Engineer: The target is the UPF0225 protein PA14_50900 from Pseudomonas aeruginosa. Its site spans helices, strands and loops, mixing aromatic and charged residues.

Target sequence: MTQPTCPCGSGDPLDDCCGRYHQGHPAPTAEALMRSRYSAYALGLVDYLRDTTLPAQQAGLDLDGIRAWSHGSTWLGLEVENHEVLGGQPEHARVTFVARWHDAEGEHAHRECSGFVQRNGRWYFLDPTVALKLGRNDPCPCGAGGKLKKCCGPWIT

Starting 74-residue minibinder: GEEDRERAERVADSFEGSPSYHRARKIIREAKKKGKSKEEAIKGIAEMLMEKGYSKKVAEILARLIYEQYEANQ

Structure prediction before any mutation:
Amino acid sequence: MTQPTCPCGSGDPLDDCCGRYHQGHPAPTAEALMRSRYSAYALGLVDYLRDTTLPAQQAGLDLDGIRAWSHGSTWLGLEVENHEVLGGQPEHARVTFVARWHDAEGEHAHRECSGFVQRNGRWYFLDPTVALKLGRNDPCPCGAGGKLKKCCGPWIT
Amino acid sequence: GEEDRERAERVADSFEGSPSYHRARKIIREAKKKGKSKEEAIKGIAEMLMEKGYSKKVAEILARLIYEQYEANQ
């Protein structure tokens, strides 16, 4: 049986690419996580999108909206423009990309520079659109113990 | 404050890649069909954002940025 090609545009079969991460293997880099999240949108894997978002933000996710966007769109492709490891403790990274999709309102291209944090061997997406009611001097919700403003704050406050 | 503006700008940069994008565009379209003003549409977007947990200051700034992005893309 023919393996489907990975939606992320790597050219590899899904099972040899993002499918590994969908099945539970931790993505080894922020870029790999970002590609796997794009593929999850294309494949309707809403739980994966929730589970790979910073745990403290997961309760605030609009899962119905994510599902509607995923299922209501034809996903046209992904281009990764840059991946930068920022370092720090915990480690942060950013990925700049363009995602393209078609829906009832036409074709869309969205360029974004997304932030990511690594905790306990796993990368998590830092969702700028999920509001948390935290002050800049509160402990970072990533659980590393530092102040929010000096940790994930630039991405989620 | 300046921190609220910076937060709103970061969110606006990501907004088209979020599920709230569709909701905000619908609010704008409905407001235009009903003959509502720009400011009335912005208020509606801000109310939606406050329901999602944004502070009033961030929601108001963000709503205006979203409206202006929508208008620029028409």

How are mutations to this binder judged?

Analyst: Each round builds on the current lead, the best design so far, and is compared with it. All structures and binding outcomes here come from computation rather than experiment.

Engineer: What happens to affinity when R to L at position 5 and S to Y at position 20 enter the binder?

Analyst: Predicted affinity holds steady, so neither is kept. Position 5, in helix 1, has no stable target contact either way. In helix 2, Y20 reaches target T129 and hydrogen-bonds to its backbone, where serine had no lasting partner, but the pair brings no net benefit.

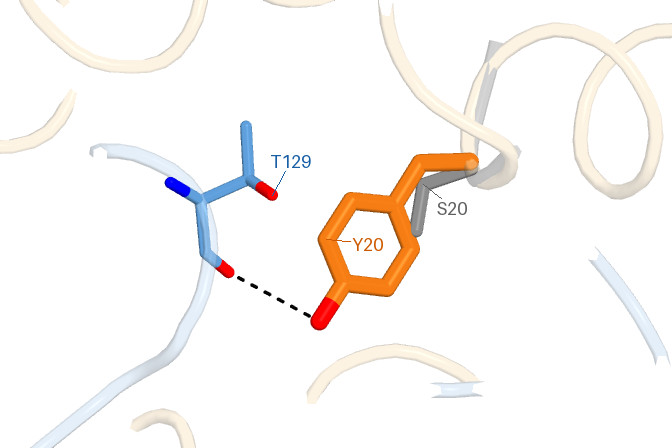
S to Y at position 20 beside target T129, with the old side chain gray, the new one orange and target residues blue. These views use one predicted model apiece and draw its polar contacts as dashes; the discussion ignores those that don't recur across predictions.

Engineer: Explain briefly how E to Q at position 16 changes binding.

Analyst: It leaves predicted binding about as is, and the lead stands. Binder E16, in helix 2, only grazes the target. The neutral amide hydrogen-bonds to the backbone of target A109 and rests against H110, apparently to little advantage.

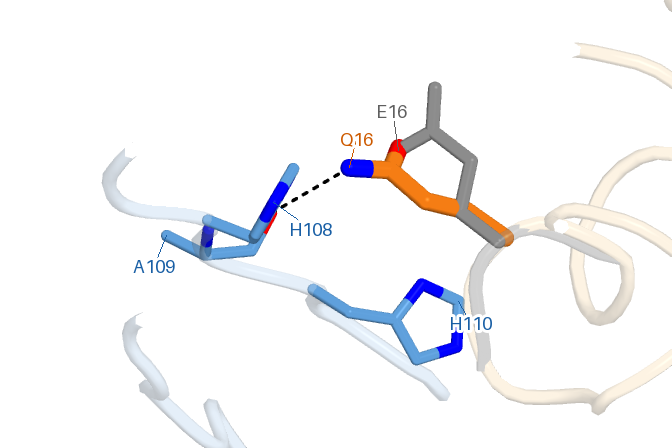
E to Q at position 16, with target H108, A109 and H110.

Engineer: If we swap P to V at position 19, does the binder hold on any differently?

Analyst: Yes, it is predicted to hold on far better, and this becomes the current lead. This helix 2 valine keeps proline's contacts with target D62, G65 and I66 and adds W69. The pose shifts too: binder F15 gains contact with target Y41 and W69, and the backbone of binder D13 hydrogen-bonds to target H110. The branched nonpolar side chain may seat the helix better against these aromatics.

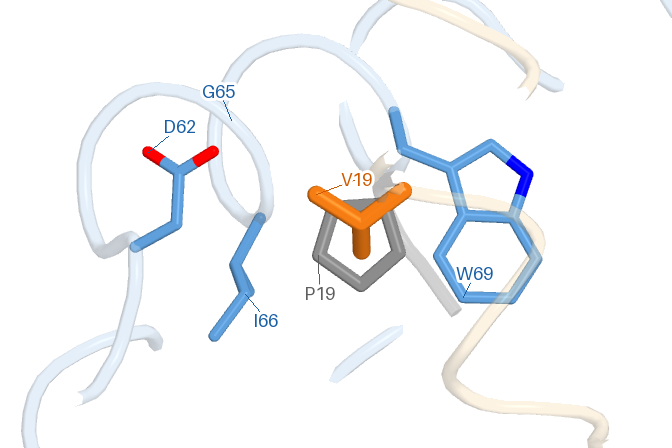
P to V at position 19, with target D62, G65, I66 and W69.

Engineer: Verdict on F to T at position 15?

Analyst: Strongly detrimental in the predictions. Binder F15, in helix 2, nestles among target Y41, W69, W75, F97, A99, W101 and H110, while its backbone hydrogen-bonds to H110 and E112. With threonine, the binder cannot be placed reliably. A short polar side chain probably cannot fill this aromatic pocket, and phenylalanine stays.

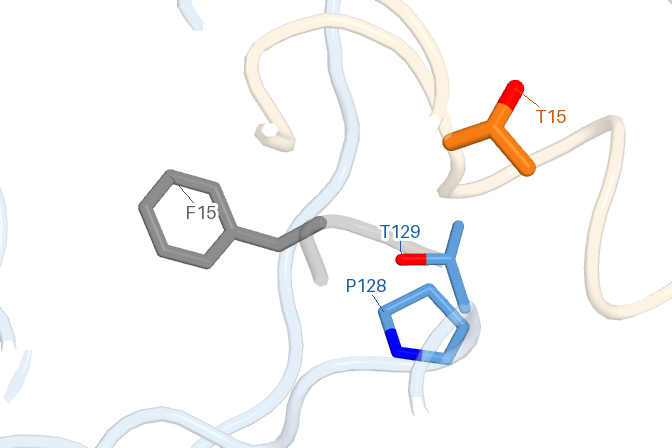
F to T at position 15, with the old binder laid onto the new pose and target P128 and T129 drawn.

Engineer: Relative to the current lead, would G to F at position 53 raise or lower binding?

Analyst: Lower it, the predictions suggest, so it is dropped. The loop glycine just brushes target A131. Phenylalanine reaches target T129, but binder D13, V19 and Y21 lose links to target H110, D62 and E105, respectively. The loop may need glycine's small size or backbone freedom.

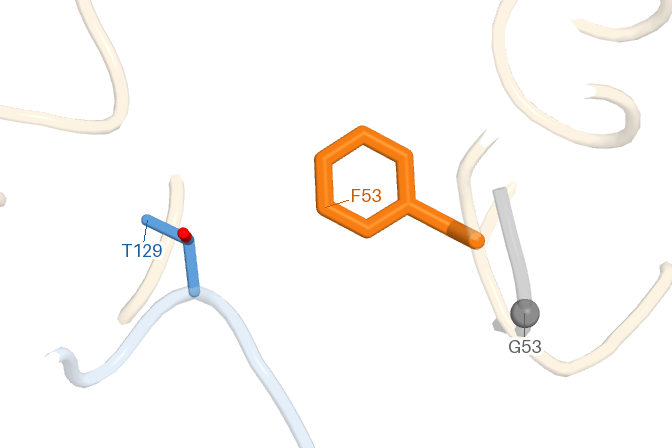
G to F at position 53, with target T129.

Engineer: What happens to affinity with E to Y at position 16?

Analyst: Predicted affinity falls sharply, and glutamate stays. In the current lead, binder E16 lies against target F125, near the similarly charged E112. Removing that charge might look helpful, yet tyrosine yields no trustworthy binding pose. Its bulky ring may not fit here.

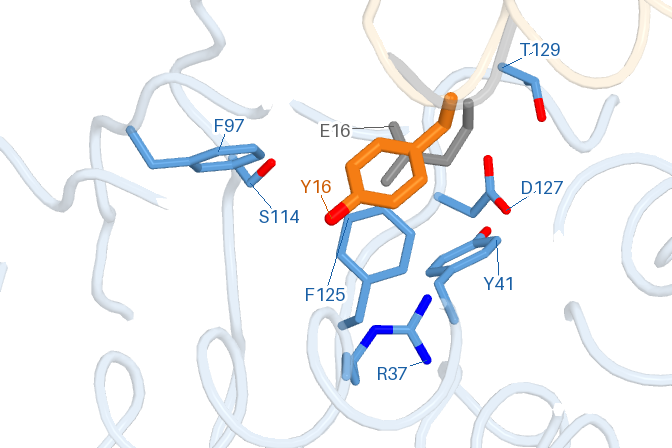
E to Y at position 16, with target residues including R37, Y41, F125 and D127.

Engineer: How does Y to L at position 54 change binding?

Analyst: It erodes modelled binding and is not kept. The binder's loop tyrosine hydrogen-bonds to the backbone of target T129. Leucine's side chain cannot do that, and only skims T129 and A131. Losing this bond plausibly loosens the wider interface, where binder F15 also parts from target F97.

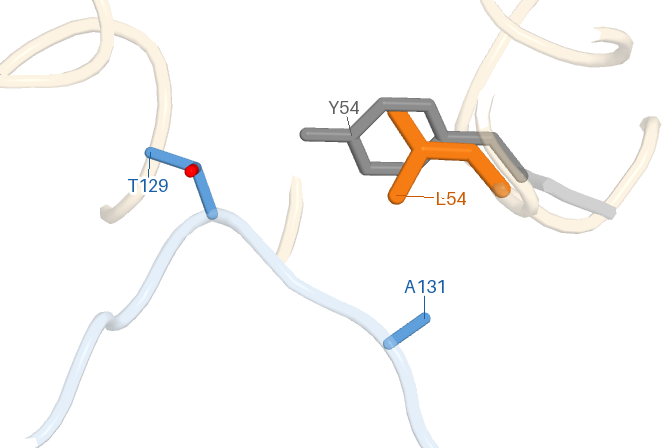
Y to L at position 54, with target T129 and A131.

Engineer: With R to I at position 23 and Y to R at position 70, does the binder hold on differently?

Analyst: Yes, it is predicted to lose much of its hold. In helix 2, isoleucine gives up arginine's salt bridge to target D62. In helix 4, R70 forms one with target E105, which tyrosine hardly reached. The D62 bridge may matter more, but the two mutations aren't separated, and neither is kept.

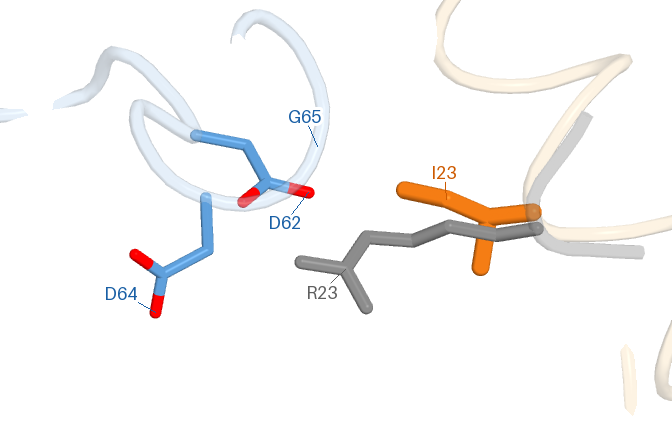
R to I at position 23, with target D62, D64 and G65.

Engineer: Your verdict on E to H at position 16?

Analyst: Detrimental, as computed, so the lead stands. Histidine keeps the contact with target F125 and removes the like charge near E112, but binder Y21 loses its hold on target E105, and binder R25 its salt bridge there. Those distant losses may outweigh any local relief.

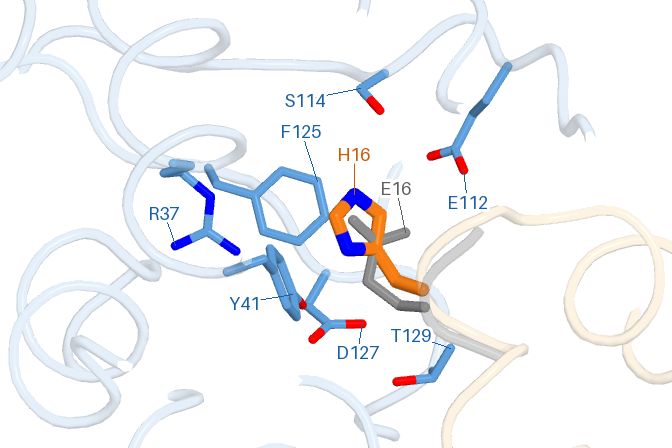
E to H at position 16, with target residues including E112, F125 and D127.

Engineer: Would F to M at position 15 be expected to raise or lower binding against the current lead?

Analyst: Neither; predicted binding is about unchanged, and phenylalanine stays. Methionine still touches target Y41, W69, W75 and W101 and preserves the backbone hydrogen bonds to target H110 and E112, though it reaches less of the pocket. Set beside threonine, this suggests that nonpolar bulk matters more here than the ring itself.

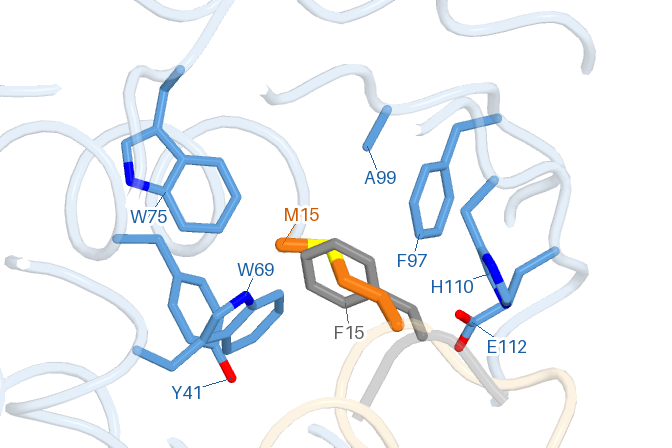
F to M at position 15, with target residues including Y41, W69, W75 and H110.

Engineer: What happens to affinity when E to R at position 16 is introduced?

Analyst: Predicted affinity falls, and the mutation is dropped. Arginine keeps the contact with target F125, forms a salt bridge with D127 and hydrogen-bonds to Y41. However, it brings positive charge near target R37, while binder F15 parts from target W101 and binder Y21 from target E105. With both charges on this patch of the target, reversing the binder's charge swaps one repulsion for another, and the local gains seem to cost fit elsewhere.

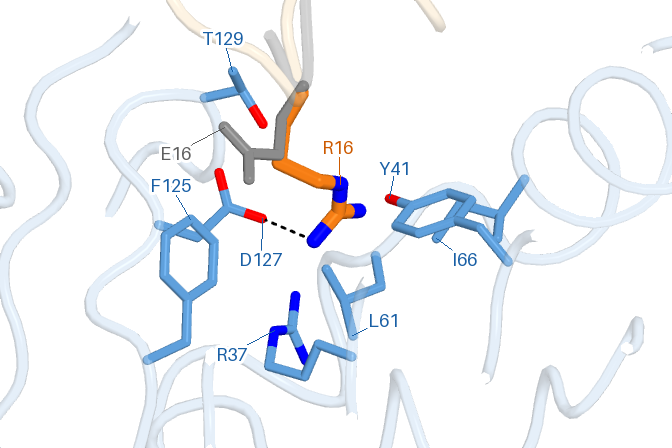
E to R at position 16, with target residues including R37, Y41, F125 and D127.

Engineer: Explain how D to N at position 13 and S to N at position 18 change binding.

Analyst: Together they boost predicted binding greatly, and both enter the current lead. In helix 1, binder N13 keeps aspartate's backbone hydrogen bond to target H110 while shedding a negative charge. In helix 2, binder S18 rests on target W69, and the longer asparagine reaches W101 as well. Binder K52 also settles against target D62. Wider coverage of the tryptophans may help, but this round cannot credit either mutation alone.

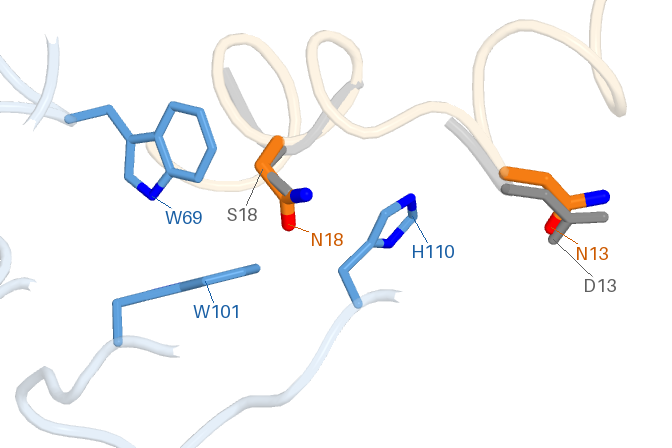
S to N at position 18 and D to N at position 13, with target W69, W101 and H110.

Engineer: If we swap in E to D at position 16 and Y to R at position 21, does the binder hold on any differently?

Analyst: Yes, its modelled hold is far weaker, and neither is kept. Both sit in helix 2. Aspartate gains a salt bridge with target R37 and a hydrogen bond to Y41, yet remains near the acidic E112 and D127. Binder Y21 leans on target E105 and hydrogen-bonds to it, whereas arginine finds no lasting partner, and binder R25 loses its bridge to E105 too. That loss around E105 is a plausible cause, though the shorter acid could also contribute.

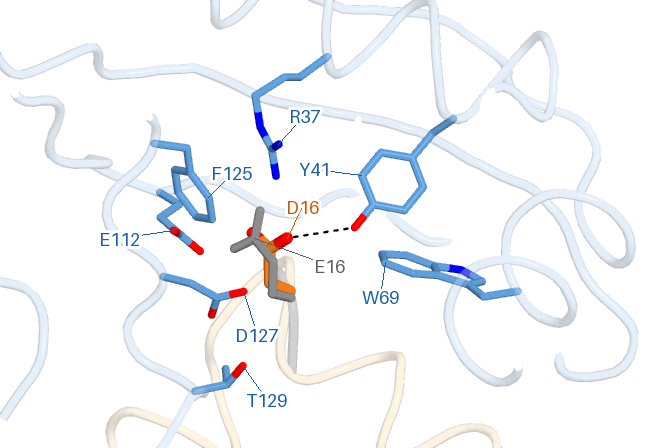
E to D at position 16, with target residues including R37, Y41, E112 and D127.

Engineer: Verdict on R to Y at position 25 with K to R at position 52?

Analyst: Detrimental, by prediction, so the lead stands. In helix 2, tyrosine still touches target E105, but being uncharged it cannot replace arginine's salt bridges to target D103 and E105. In helix 3, binder R52 keeps lysine's bridge to target D62. The lost charge at position 25 looks the likelier cause, although the pair leaves that unproven.

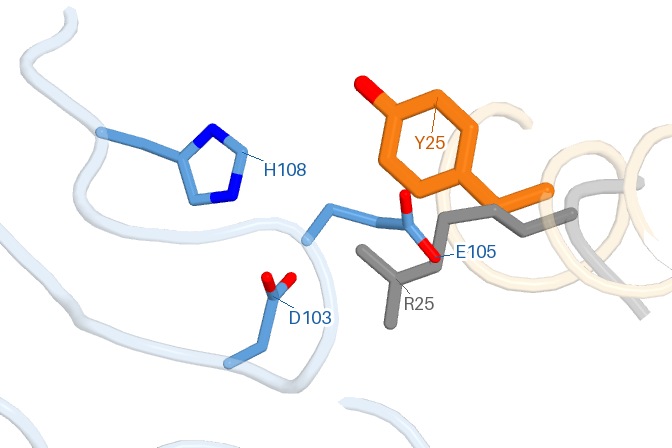
R to Y at position 25, with target D103, E105 and H108.

Engineer: Relative to the current lead, would I to F at position 66 of the binder raise or lower binding?

Analyst: Raise it slightly, the predictions suggest, and it is carried forward. Neither side chain at this helix 4 position stays in touch with the target. Further along that helix, binder N73 gains contact and a hydrogen bond with target E105. The larger ring may adjust how the helix sits, but no direct contact explains the gain.

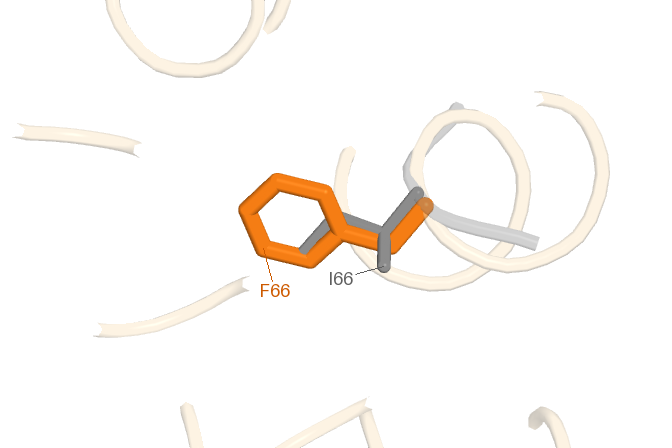
I to F at binder position 66, with no target residue close enough to be drawn.

Engineer: What happens to affinity when S to Y at position 20 is introduced on its own?

Analyst: Predicted affinity rises slightly, making this the current lead. Serine has no stable target partner, while tyrosine extends from helix 2 to lie against target D62, which may account for the small benefit. In the first round, paired with another mutation and before the pose shift, it meets target T129 instead. What a mutation contributes evidently can depend on the design around it.

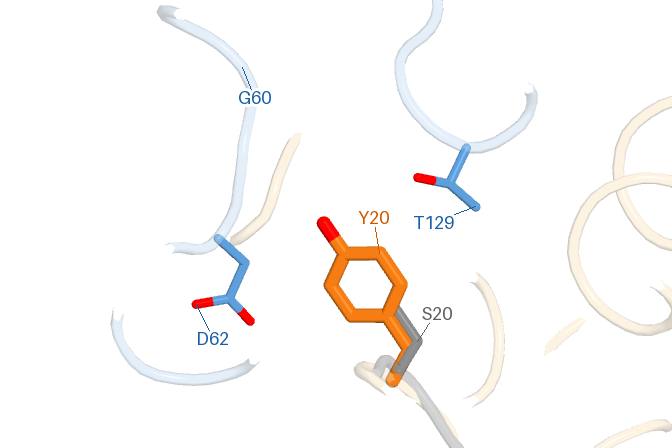
S to Y at position 20, with target G60, D62 and T129.

Engineer: Briefly, how do F to E at position 15 and R to Y at position 25 change binding?

Analyst: They erode predicted binding severely, and neither is kept. No dependable pose emerges, so there are no new contacts to interpret. Glutamate would put a charge into the aromatic pocket that binder F15 fills, and tyrosine would forfeit the bridges from binder R25 to target D103 and E105. Either could hurt, and their shares are unknown.

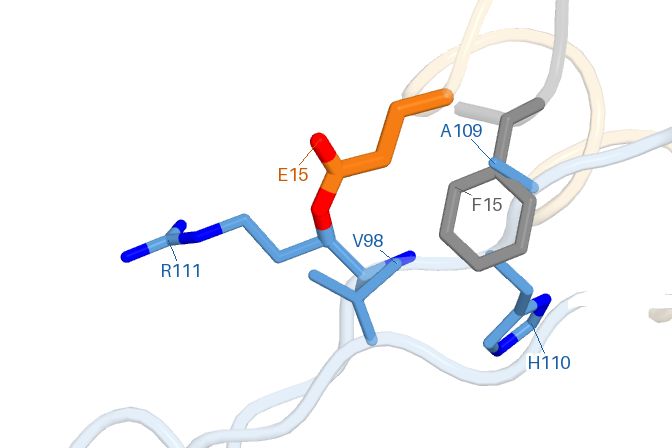
F to E at position 15, with the old binder laid onto the new pose and target V98, A109, H110 and R111 drawn.

Engineer: Which design comes out best overall?

Analyst: The one carrying D to N at position 13, S to N at position 18, P to V at position 19, S to Y at position 20 and I to F at position 66. It is predicted to bind far better than the starting design, with a confidently modelled interface.

Final sequence: GEEDRERAERVANSFEGNVYYHRARKIIREAKKKGKSKEEAIKGIAEMLMEKGYSKKVAEILARLFYEQYEANQ

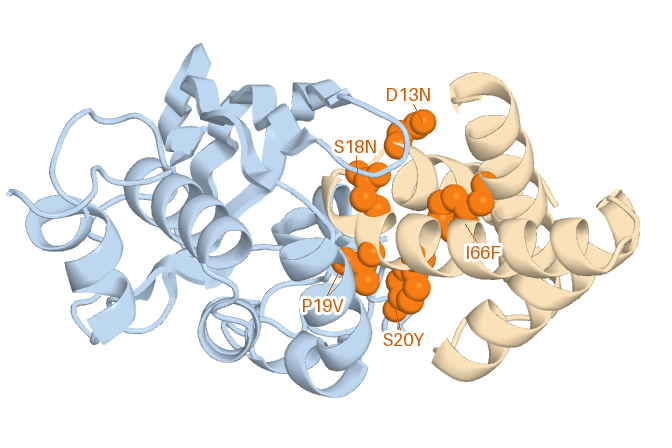
The whole final complex, with the target pale blue, the binder pale orange and the side chains that differ from the start as orange spheres.

Engineer: So what does this target want from a binder?

Analyst: The predictions favor an interface centered on helix 2. Binder position 15 calls for a large nonpolar side chain, phenylalanine or methionine, in the pocket lined by target Y41, W69, W75 and W101. Valine suits position 19, against target I66 and W69. Asparagines at positions 13 and 18 are favored as a pair, while binder Y20 and F66 each add a little.

Around that core, the favored designs meet the target's acids with positive charges: binder R23 and K52 at target D62, and binder R25 at target D103 and E105. Binder Y21 and Y54 supply hydrogen bonds to target E105 and the backbone of target T129, respectively.

The predictions argue against a small polar residue at position 15, and probably a charged one, as well as bulk at position 53 or leucine at position 54. Variants that give up R23, R25 or Y21 fare worse, though each carries another mutation too. At position 16, no replacement tried beats glutamate despite its acidic neighbors, so an apparent charge clash is best judged by what changing it does to the whole interface.